Shaping a nanobody against the phosphocarrier protein HPr

An arginine stands near the end of a helix in HPr from Halobacteria, a positive charge on a surface rich in glutamates and valines. That helix and the neighboring strands form our target site. All structures and binding outcomes described here are computed predictions, not measurements.

The target sequence is: MAAKSATVVVEHETGLHARPASMFVQTASKFETDISVRKAGGETEVDAKSSIAVLSLGVGPDEEIVITADGNDGEQAVERLVELVRNDFDLDT

The starting nanobody is: QVQLVESGGGLVQAGGSLRLACIASGRTFRVLEMAWFRQAPGKEREFVAAIILRDGSAYYGESVKGRFTISRDNAKNTVYLQMNRLKPEDTAVYFCAASTVIFWEPGNERWYRFWGQGTQVTVSS

Predicted structure:
Amino acid sequence: MAAKSATVVVEHETGLHARPASMFVQTASKFETDISVRKAGGETEVDAKSSIAVLSLGVGPDEEIVITADGNDGEQAVERLVELVRNDFDLDT
Amino acid sequence: QVQLVESGGGLVQAGGSLRLACIASGRTFRVLEMAWFRQAPGKEREFVAAIILRDGSAYYGESVKGRFTISRDNAKNTVYLQMNRLKPEDTAVYFCAASTVIFWEPGNERWYRFWGQGTQVTVSS
């Protein structure tokens, strides 16, 4: 299966830090597939399941991120993380 | 926070052409992709075309490929749908849609958070 990617804007006022980062990592960790994330304008791609790596990415408010996953559940993983991000981390899961 | 207004719909004879426009306003800097969908009476909404605003990459539904062209003018926050060789089966309400997300493929209507009110296109025999 080819990897699936999506680009989404992080609108949350803290960017991808603090509680948003924690929710992102926890959500990513629910999937067995490998998931990576990077800033749209950057080349550094990190493990979406690592809190330290995600925080080190330094995503601020209104910045774009690219989420990539592969494997059979990659589509579900990308879609779930995108929904979390674009709903400003207010989702119930 | 993003408003979409369609224009250019109307009545046209089979074989004819129409050009639809969709003007976006509001917080448009967050919009990454725009698309056209259509819905004929008694049918489910169907993907027509999508365009990635940054690079102009365009995607088409199978029923319109080769006949319709999507384009954009980022300076005017406007996306166009040029519809050529129109057929009666193209009769529908055409909706403009926008997303703050670029998914691995376009066409699932739930990808698009913002929608216009639609413009009627009627193609007579």

Numbering runs sequentially along each chain, with no antibody scheme. Each variant is made from the best design so far, called the reference, and compared with it.

What happens with L32→F, which enlarges a binder CDR1 leucine resting on target V9 and E64? Predicted binding is essentially unchanged, so leucine stays. The ring touches the same residues and apparently adds little.

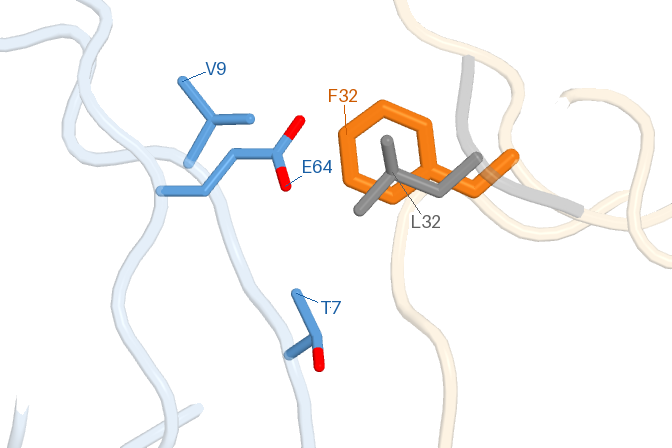
L32→F is shown near target T7, V9 and E64, with the old side chain gray, the new one orange and target residues blue. Only one of the repeated predictions is pictured each time, with dashes for its possible hydrogen bonds; the text follows the consensus of the predictions, so the two can differ.

In the binder's CDR3, S99 has no steady contact and T100 only grazes target T7, V8, V9 and E11. What does S99→N/T100→N do? It leaves predicted binding about the same and is dropped. Hydrogen bonds form from binder N99 to target R86 and from binder R113 to target N87, but binder R110 loses its backbone bond to R86, perhaps offsetting them.

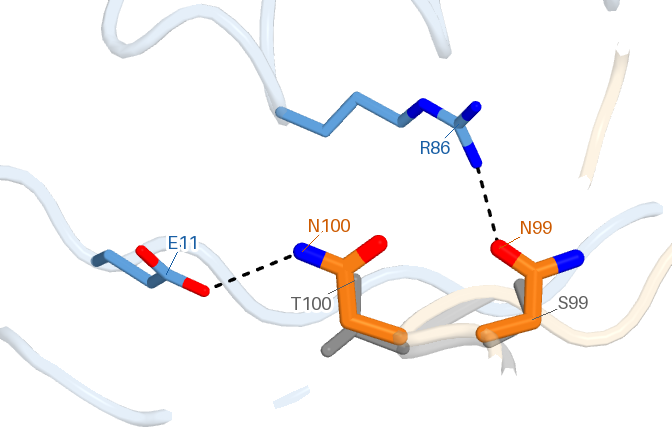
S99→N/T100→N appears with target E11 and R86.

Suppose that same loosely engaged threonine takes a negative charge, as T100→D? Predicted binding is improved, and this variant becomes the reference. D100 forms a salt bridge with target R86, which likely outweighs the contacts lost elsewhere, including those with target D62 and E64.

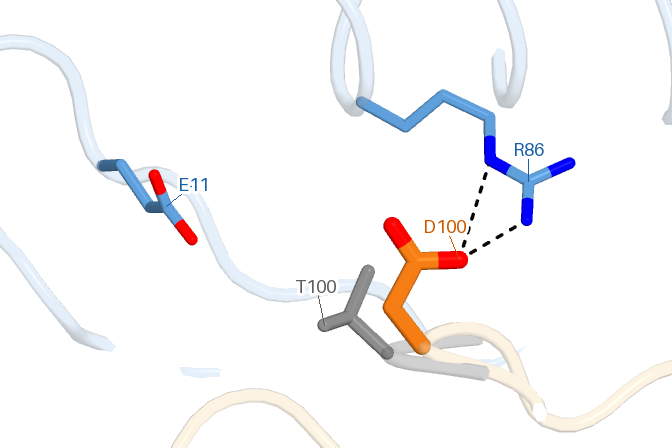
T100→D is drawn beside target E11 and R86.

Binder R30 in CDR1 and R54 in CDR2 form salt bridges with target E11 and E64, respectively. How does R30→L/R54→L fare? Predicted binding is about level, and the arginines remain. L30 lies against target V9 and E11, while L54 has no steady partner. New packing by CDR1 may compensate for the lost bridges and some lost CDR3 contacts.

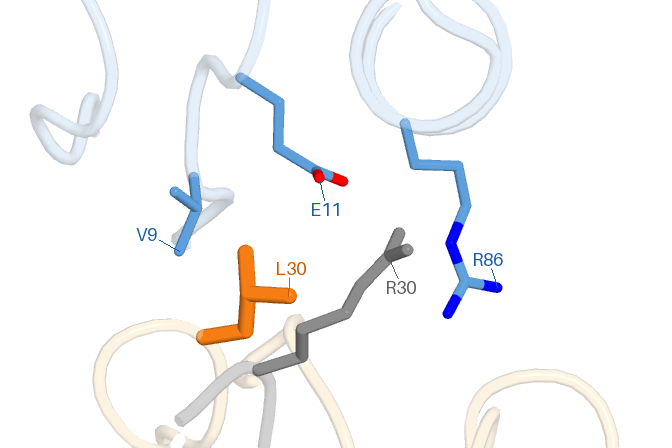
R30→L is shown with target V9, E11 and R86.

What about A58→T, at a binder CDR2 position with no lasting target contact? Predicted binding is unchanged, as is the reference. Threonine does not engage the target either.

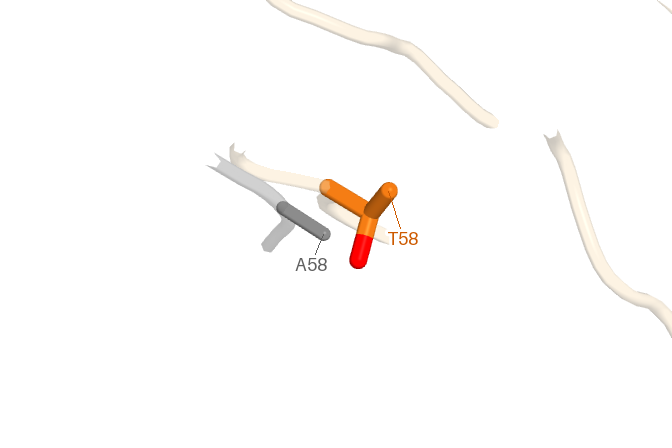
A58→T has no target residue close enough to draw.

Binder F103 in CDR3 leans on V82 of the target helix. What follows from F103→H? Predicted binding is greatly improved, and the mutation is kept. Histidine hydrogen-bonds to target E79, while binder F29 and L32 settle against target D62 and E64. A smaller, polar ring probably suits this acidic stretch of helix, even though binder W104 loses a backbone bond to target S5.

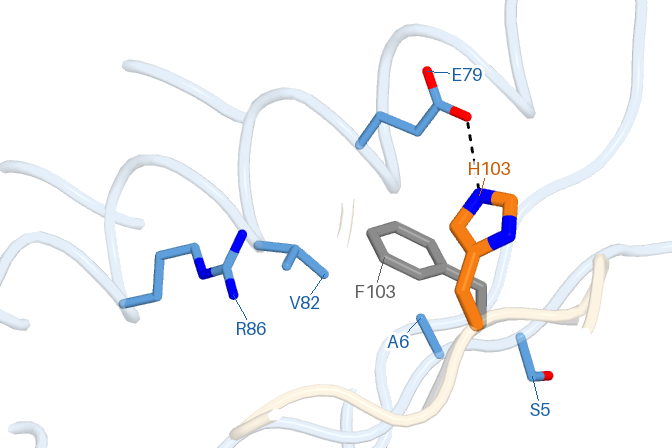
F103→H appears among target S5, A6, E79, V82 and R86.

Binder L32 now touches target T7, V9 and E64, and binder S99 brushes target R86. Where does L32→M/S99→K lead? The pair is predicted to impair binding severely and is discarded. M32 keeps leucine's partners and adds target V8, while K99 finds none. These contacts do not explain the loss, though a lysine near R86 could be unfavorable.

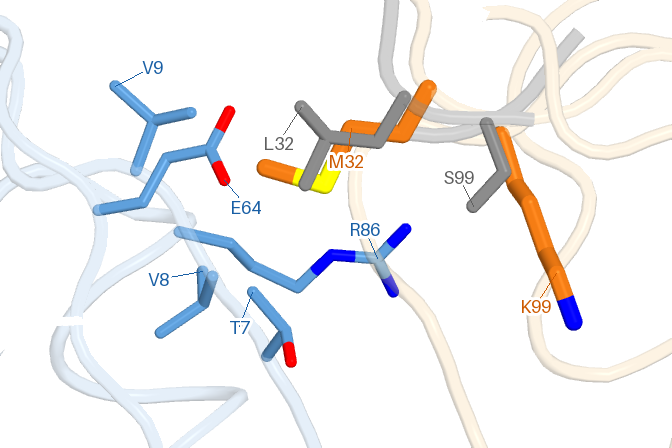
L32→M/S99→K is shown with target T7, V8, V9, E64 and R86.

Binder F29 rests on target D62, while binder D100 bridges to target R86 but sits near the like-charged E11. What would you expect of F29→S/D100→S? Predicted binding is improved, and both serines carry forward. S29 makes no steady contact, but S100 lies on target V9 and pairs with it backbone to backbone. Binder R30 and R113 gain salt bridges to target D62 and E11, respectively. Backbone pairing and relief of repulsion are plausible reasons, although neither mutation is tested alone.

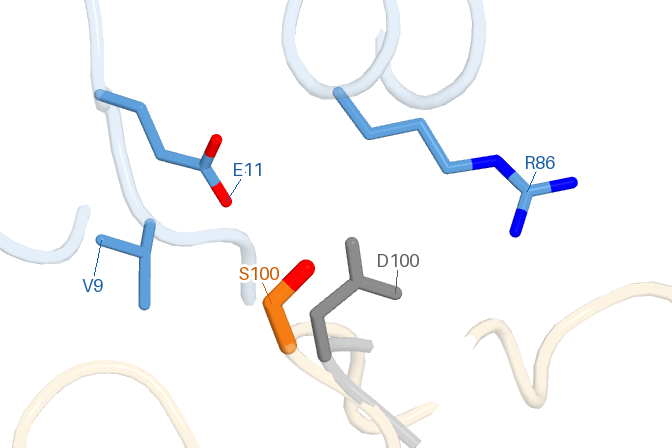
D100→S is drawn with target V9, E11 and R86.

How does L32→Y sit where the binder's leucine meets target T7, V9 and E64? Predicted binding is sharply reduced, so leucine stays. No reliable bound arrangement emerges. Since phenylalanine is tolerated in the starting design, the hydroxyl may be the difficulty, or the interface may now have less room.

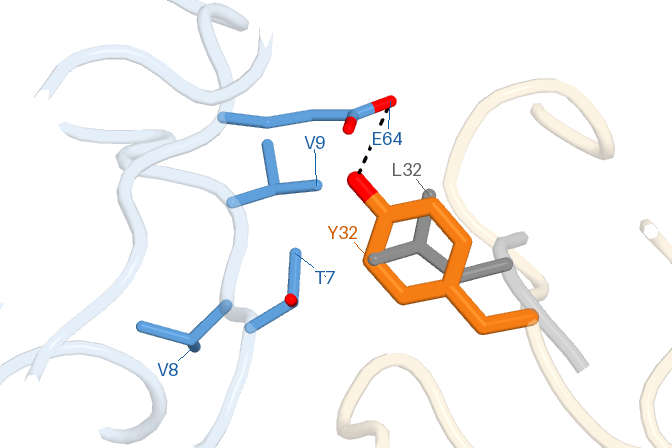
L32→Y appears with target T7, V8, V9 and E64.

Binder S100 pairs with target V9, and binder W104 spans strand residues K4, S5 and A6 and helix residues E75, V78 and E79 of the target. What comes of S100→T/W104→F? Predicted binding is much reduced, and the reference stands. T100 keeps the backbone bond but loses its packing on V9, F104 no longer reaches A6, and binder E105 comes near the like-charged E79. Poorer packing may be responsible, through either mutation.

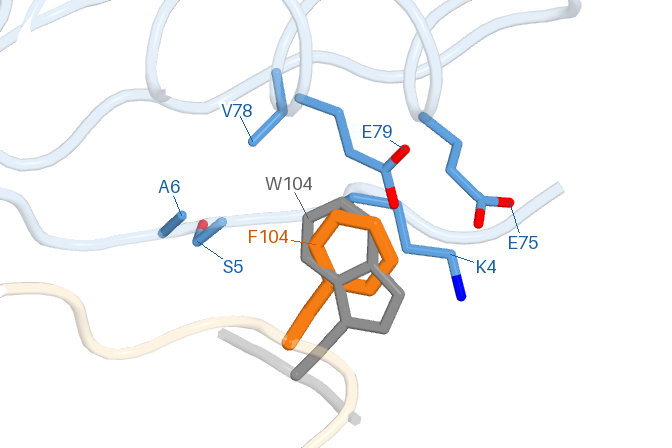
W104→F is shown among target K4, S5, A6, E75, V78 and E79.

What if L32→K puts a positive charge where the binder touches target T7, V9 and E64? This is predicted to impair binding strongly and is not kept. The variant cannot be placed with confidence. Despite the nearby glutamate, the spot seems to prefer a nonpolar side chain.

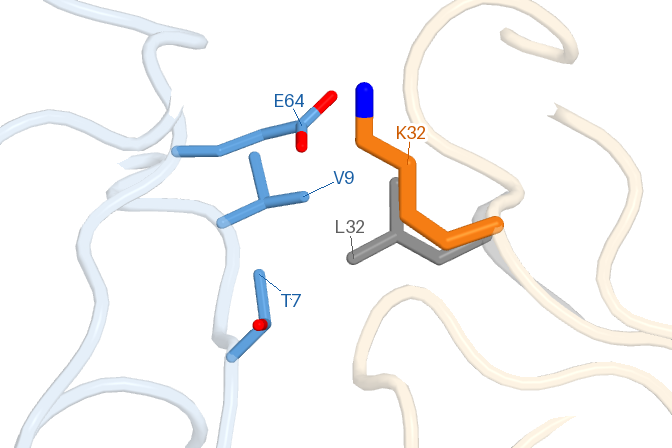
L32→K is laid onto the earlier design's pose beside target T7, V9 and E64.

Binder R110 forms salt bridges with target E79 and E83 and a backbone hydrogen bond with R86. What happens when it changes along with the serine on target V9, in S100→F/R110→N? Predicted binding is heavily reduced, and neither mutation is retained. With no trustworthy pose, crowding at the strand and loss of the bridges both remain guesses.

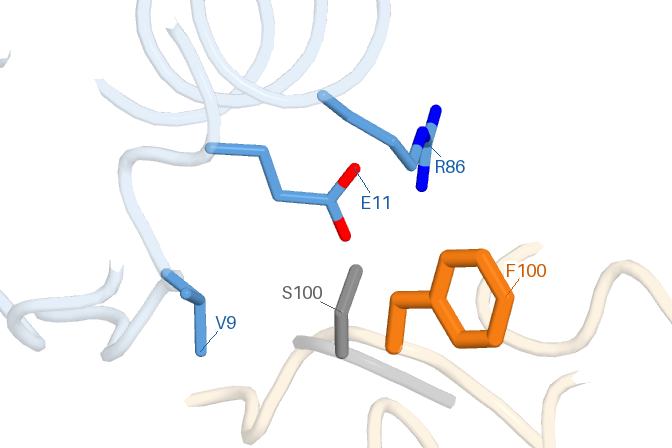
S100→F appears with target V9, E11 and R86.

Binder W111 covers target E79, V82, E83 and R86, while binder R113 bonds to target E11 and the R86 backbone. How does W111→Y/R113→Q compare? Predicted binding falls steeply, leaving the reference in place. The complex is too uncertain to read, but a smaller ring and a missing charge could each loosen the hold.

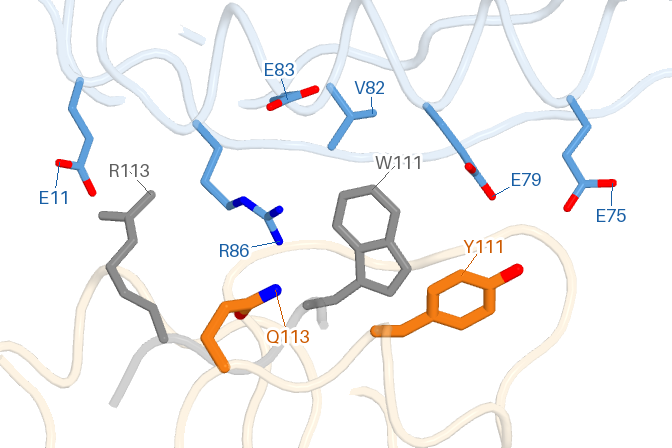
W111→Y/R113→Q is drawn with target E11, E75, E79, V82, E83 and R86.

Binder E33 in CDR1 has no steady partner, and Y112 in CDR3 only skims target R86. What does E33→P/Y112→F bring? It is predicted to improve binding and becomes the reference. Neither new residue holds a target contact, so the contacts offer no explanation. Proline might stiffen the loop, or shedding a negative charge might help against an acidic surface.

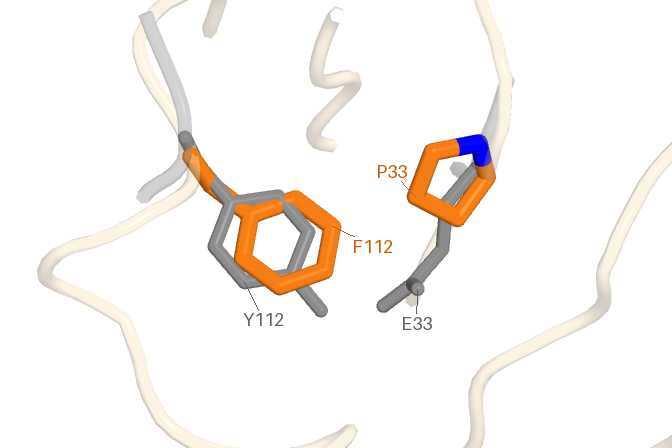
E33→P/Y112→F is shown with no target residue near enough to draw.

Binder H103 hydrogen-bonds to target E79, and its neighbor W104 spans strand and helix. What is the effect of H103→F/W104→F? Predicted binding is greatly reduced, and the pair is set aside. F103 touches target A6, V78 and E79 without the hydrogen bond, and F104 keeps only K4 and E75. Both losses may contribute, in line with the earlier preference for histidine.

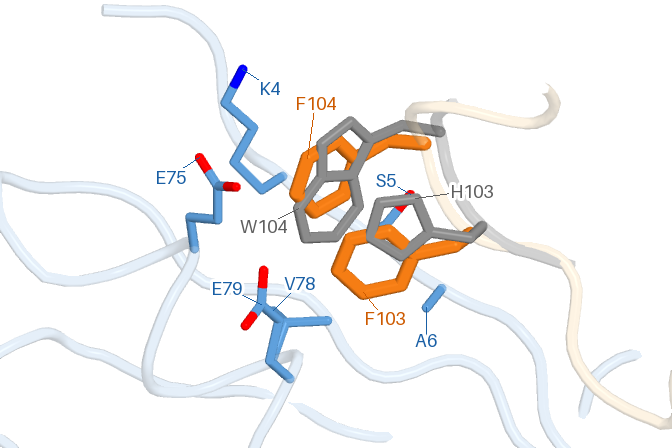
H103→F/W104→F appears with target K4, S5, A6, E75, V78 and E79.

Binder I102 lies on target T7 and pairs with its backbone. What if it shrinks along with the same tryptophan, in I102→V/W104→F? The variant is predicted to impair binding markedly and is dropped, with no dependable pose to inspect. Every variant carrying W104→F fares poorly, which casts suspicion on that mutation without isolating it.

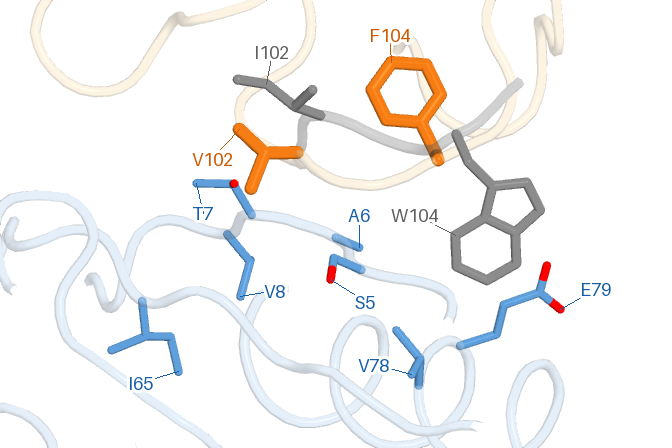
I102→V/W104→F is laid onto the earlier design's pose near target S5, A6, T7, V8, I65, V78 and E79.

Binder R113 now bridges to target E83, lies against R86 despite their shared charge, and hydrogen-bonds to N87 and the R86 backbone. How does R113→W do? Predicted binding is drastically reduced, so arginine stays. No clear pose results, but tryptophan probably cannot replace that polar network.

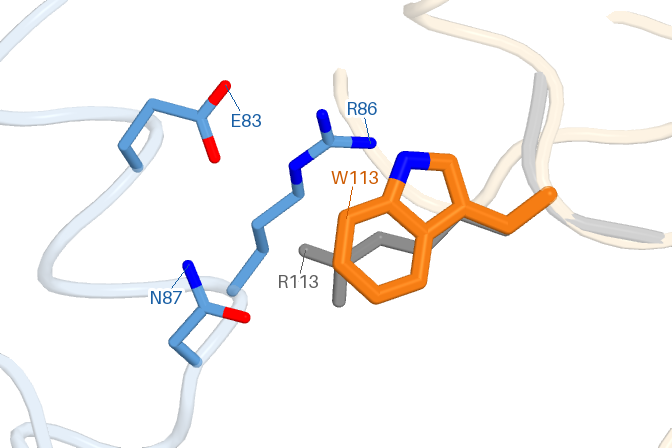
R113→W is laid onto the earlier design's pose beside target E83, R86 and N87.

The best design overall carries F29→S/E33→P/T100→S/F103→H/Y112→F, and its predicted binding is greatly improved over the start, with a confidently modelled interface. Its sequence is: QVQLVESGGGLVQAGGSLRLACIASGRTSRVLPMAWFRQAPGKEREFVAAIILRDGSAYYGESVKGRFTISRDNAKNTVYLQMNRLKPEDTAVYFCAASSVIHWEPGNERWFRFWGQGTQVTVSS

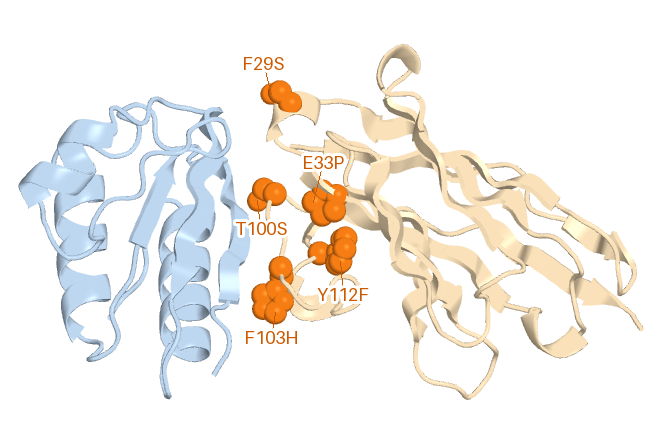
The final complex shows the target in pale blue, the binder in pale orange and the side chains that differ from the start as orange spheres.

So what does this target want from a binder? The predictions favor a CDR3 that pairs with the target strand while covering the helix. Binder S100 and I102 supply backbone bonds to target V9 and T7, with a nonpolar V101 between them against target V8, V82 and R86. Position 103 does best with histidine, a hydrogen-bonding partner for target E79. Broad tryptophan rings at binder positions 104 and 111 and arginines at 110 and 113 appear to suit the acidic helix, although among these only R113 is tested alone.

Outside CDR3, the predictions favor a nonpolar residue such as leucine at binder position 32, while the arginines at 30 and 54 seem replaceable as a pair. They argue against tyrosine or lysine at 32 and tryptophan at 113 and, less certainly, against lysine at 99, a bulky residue at 100 and smaller rings at 104 or 111.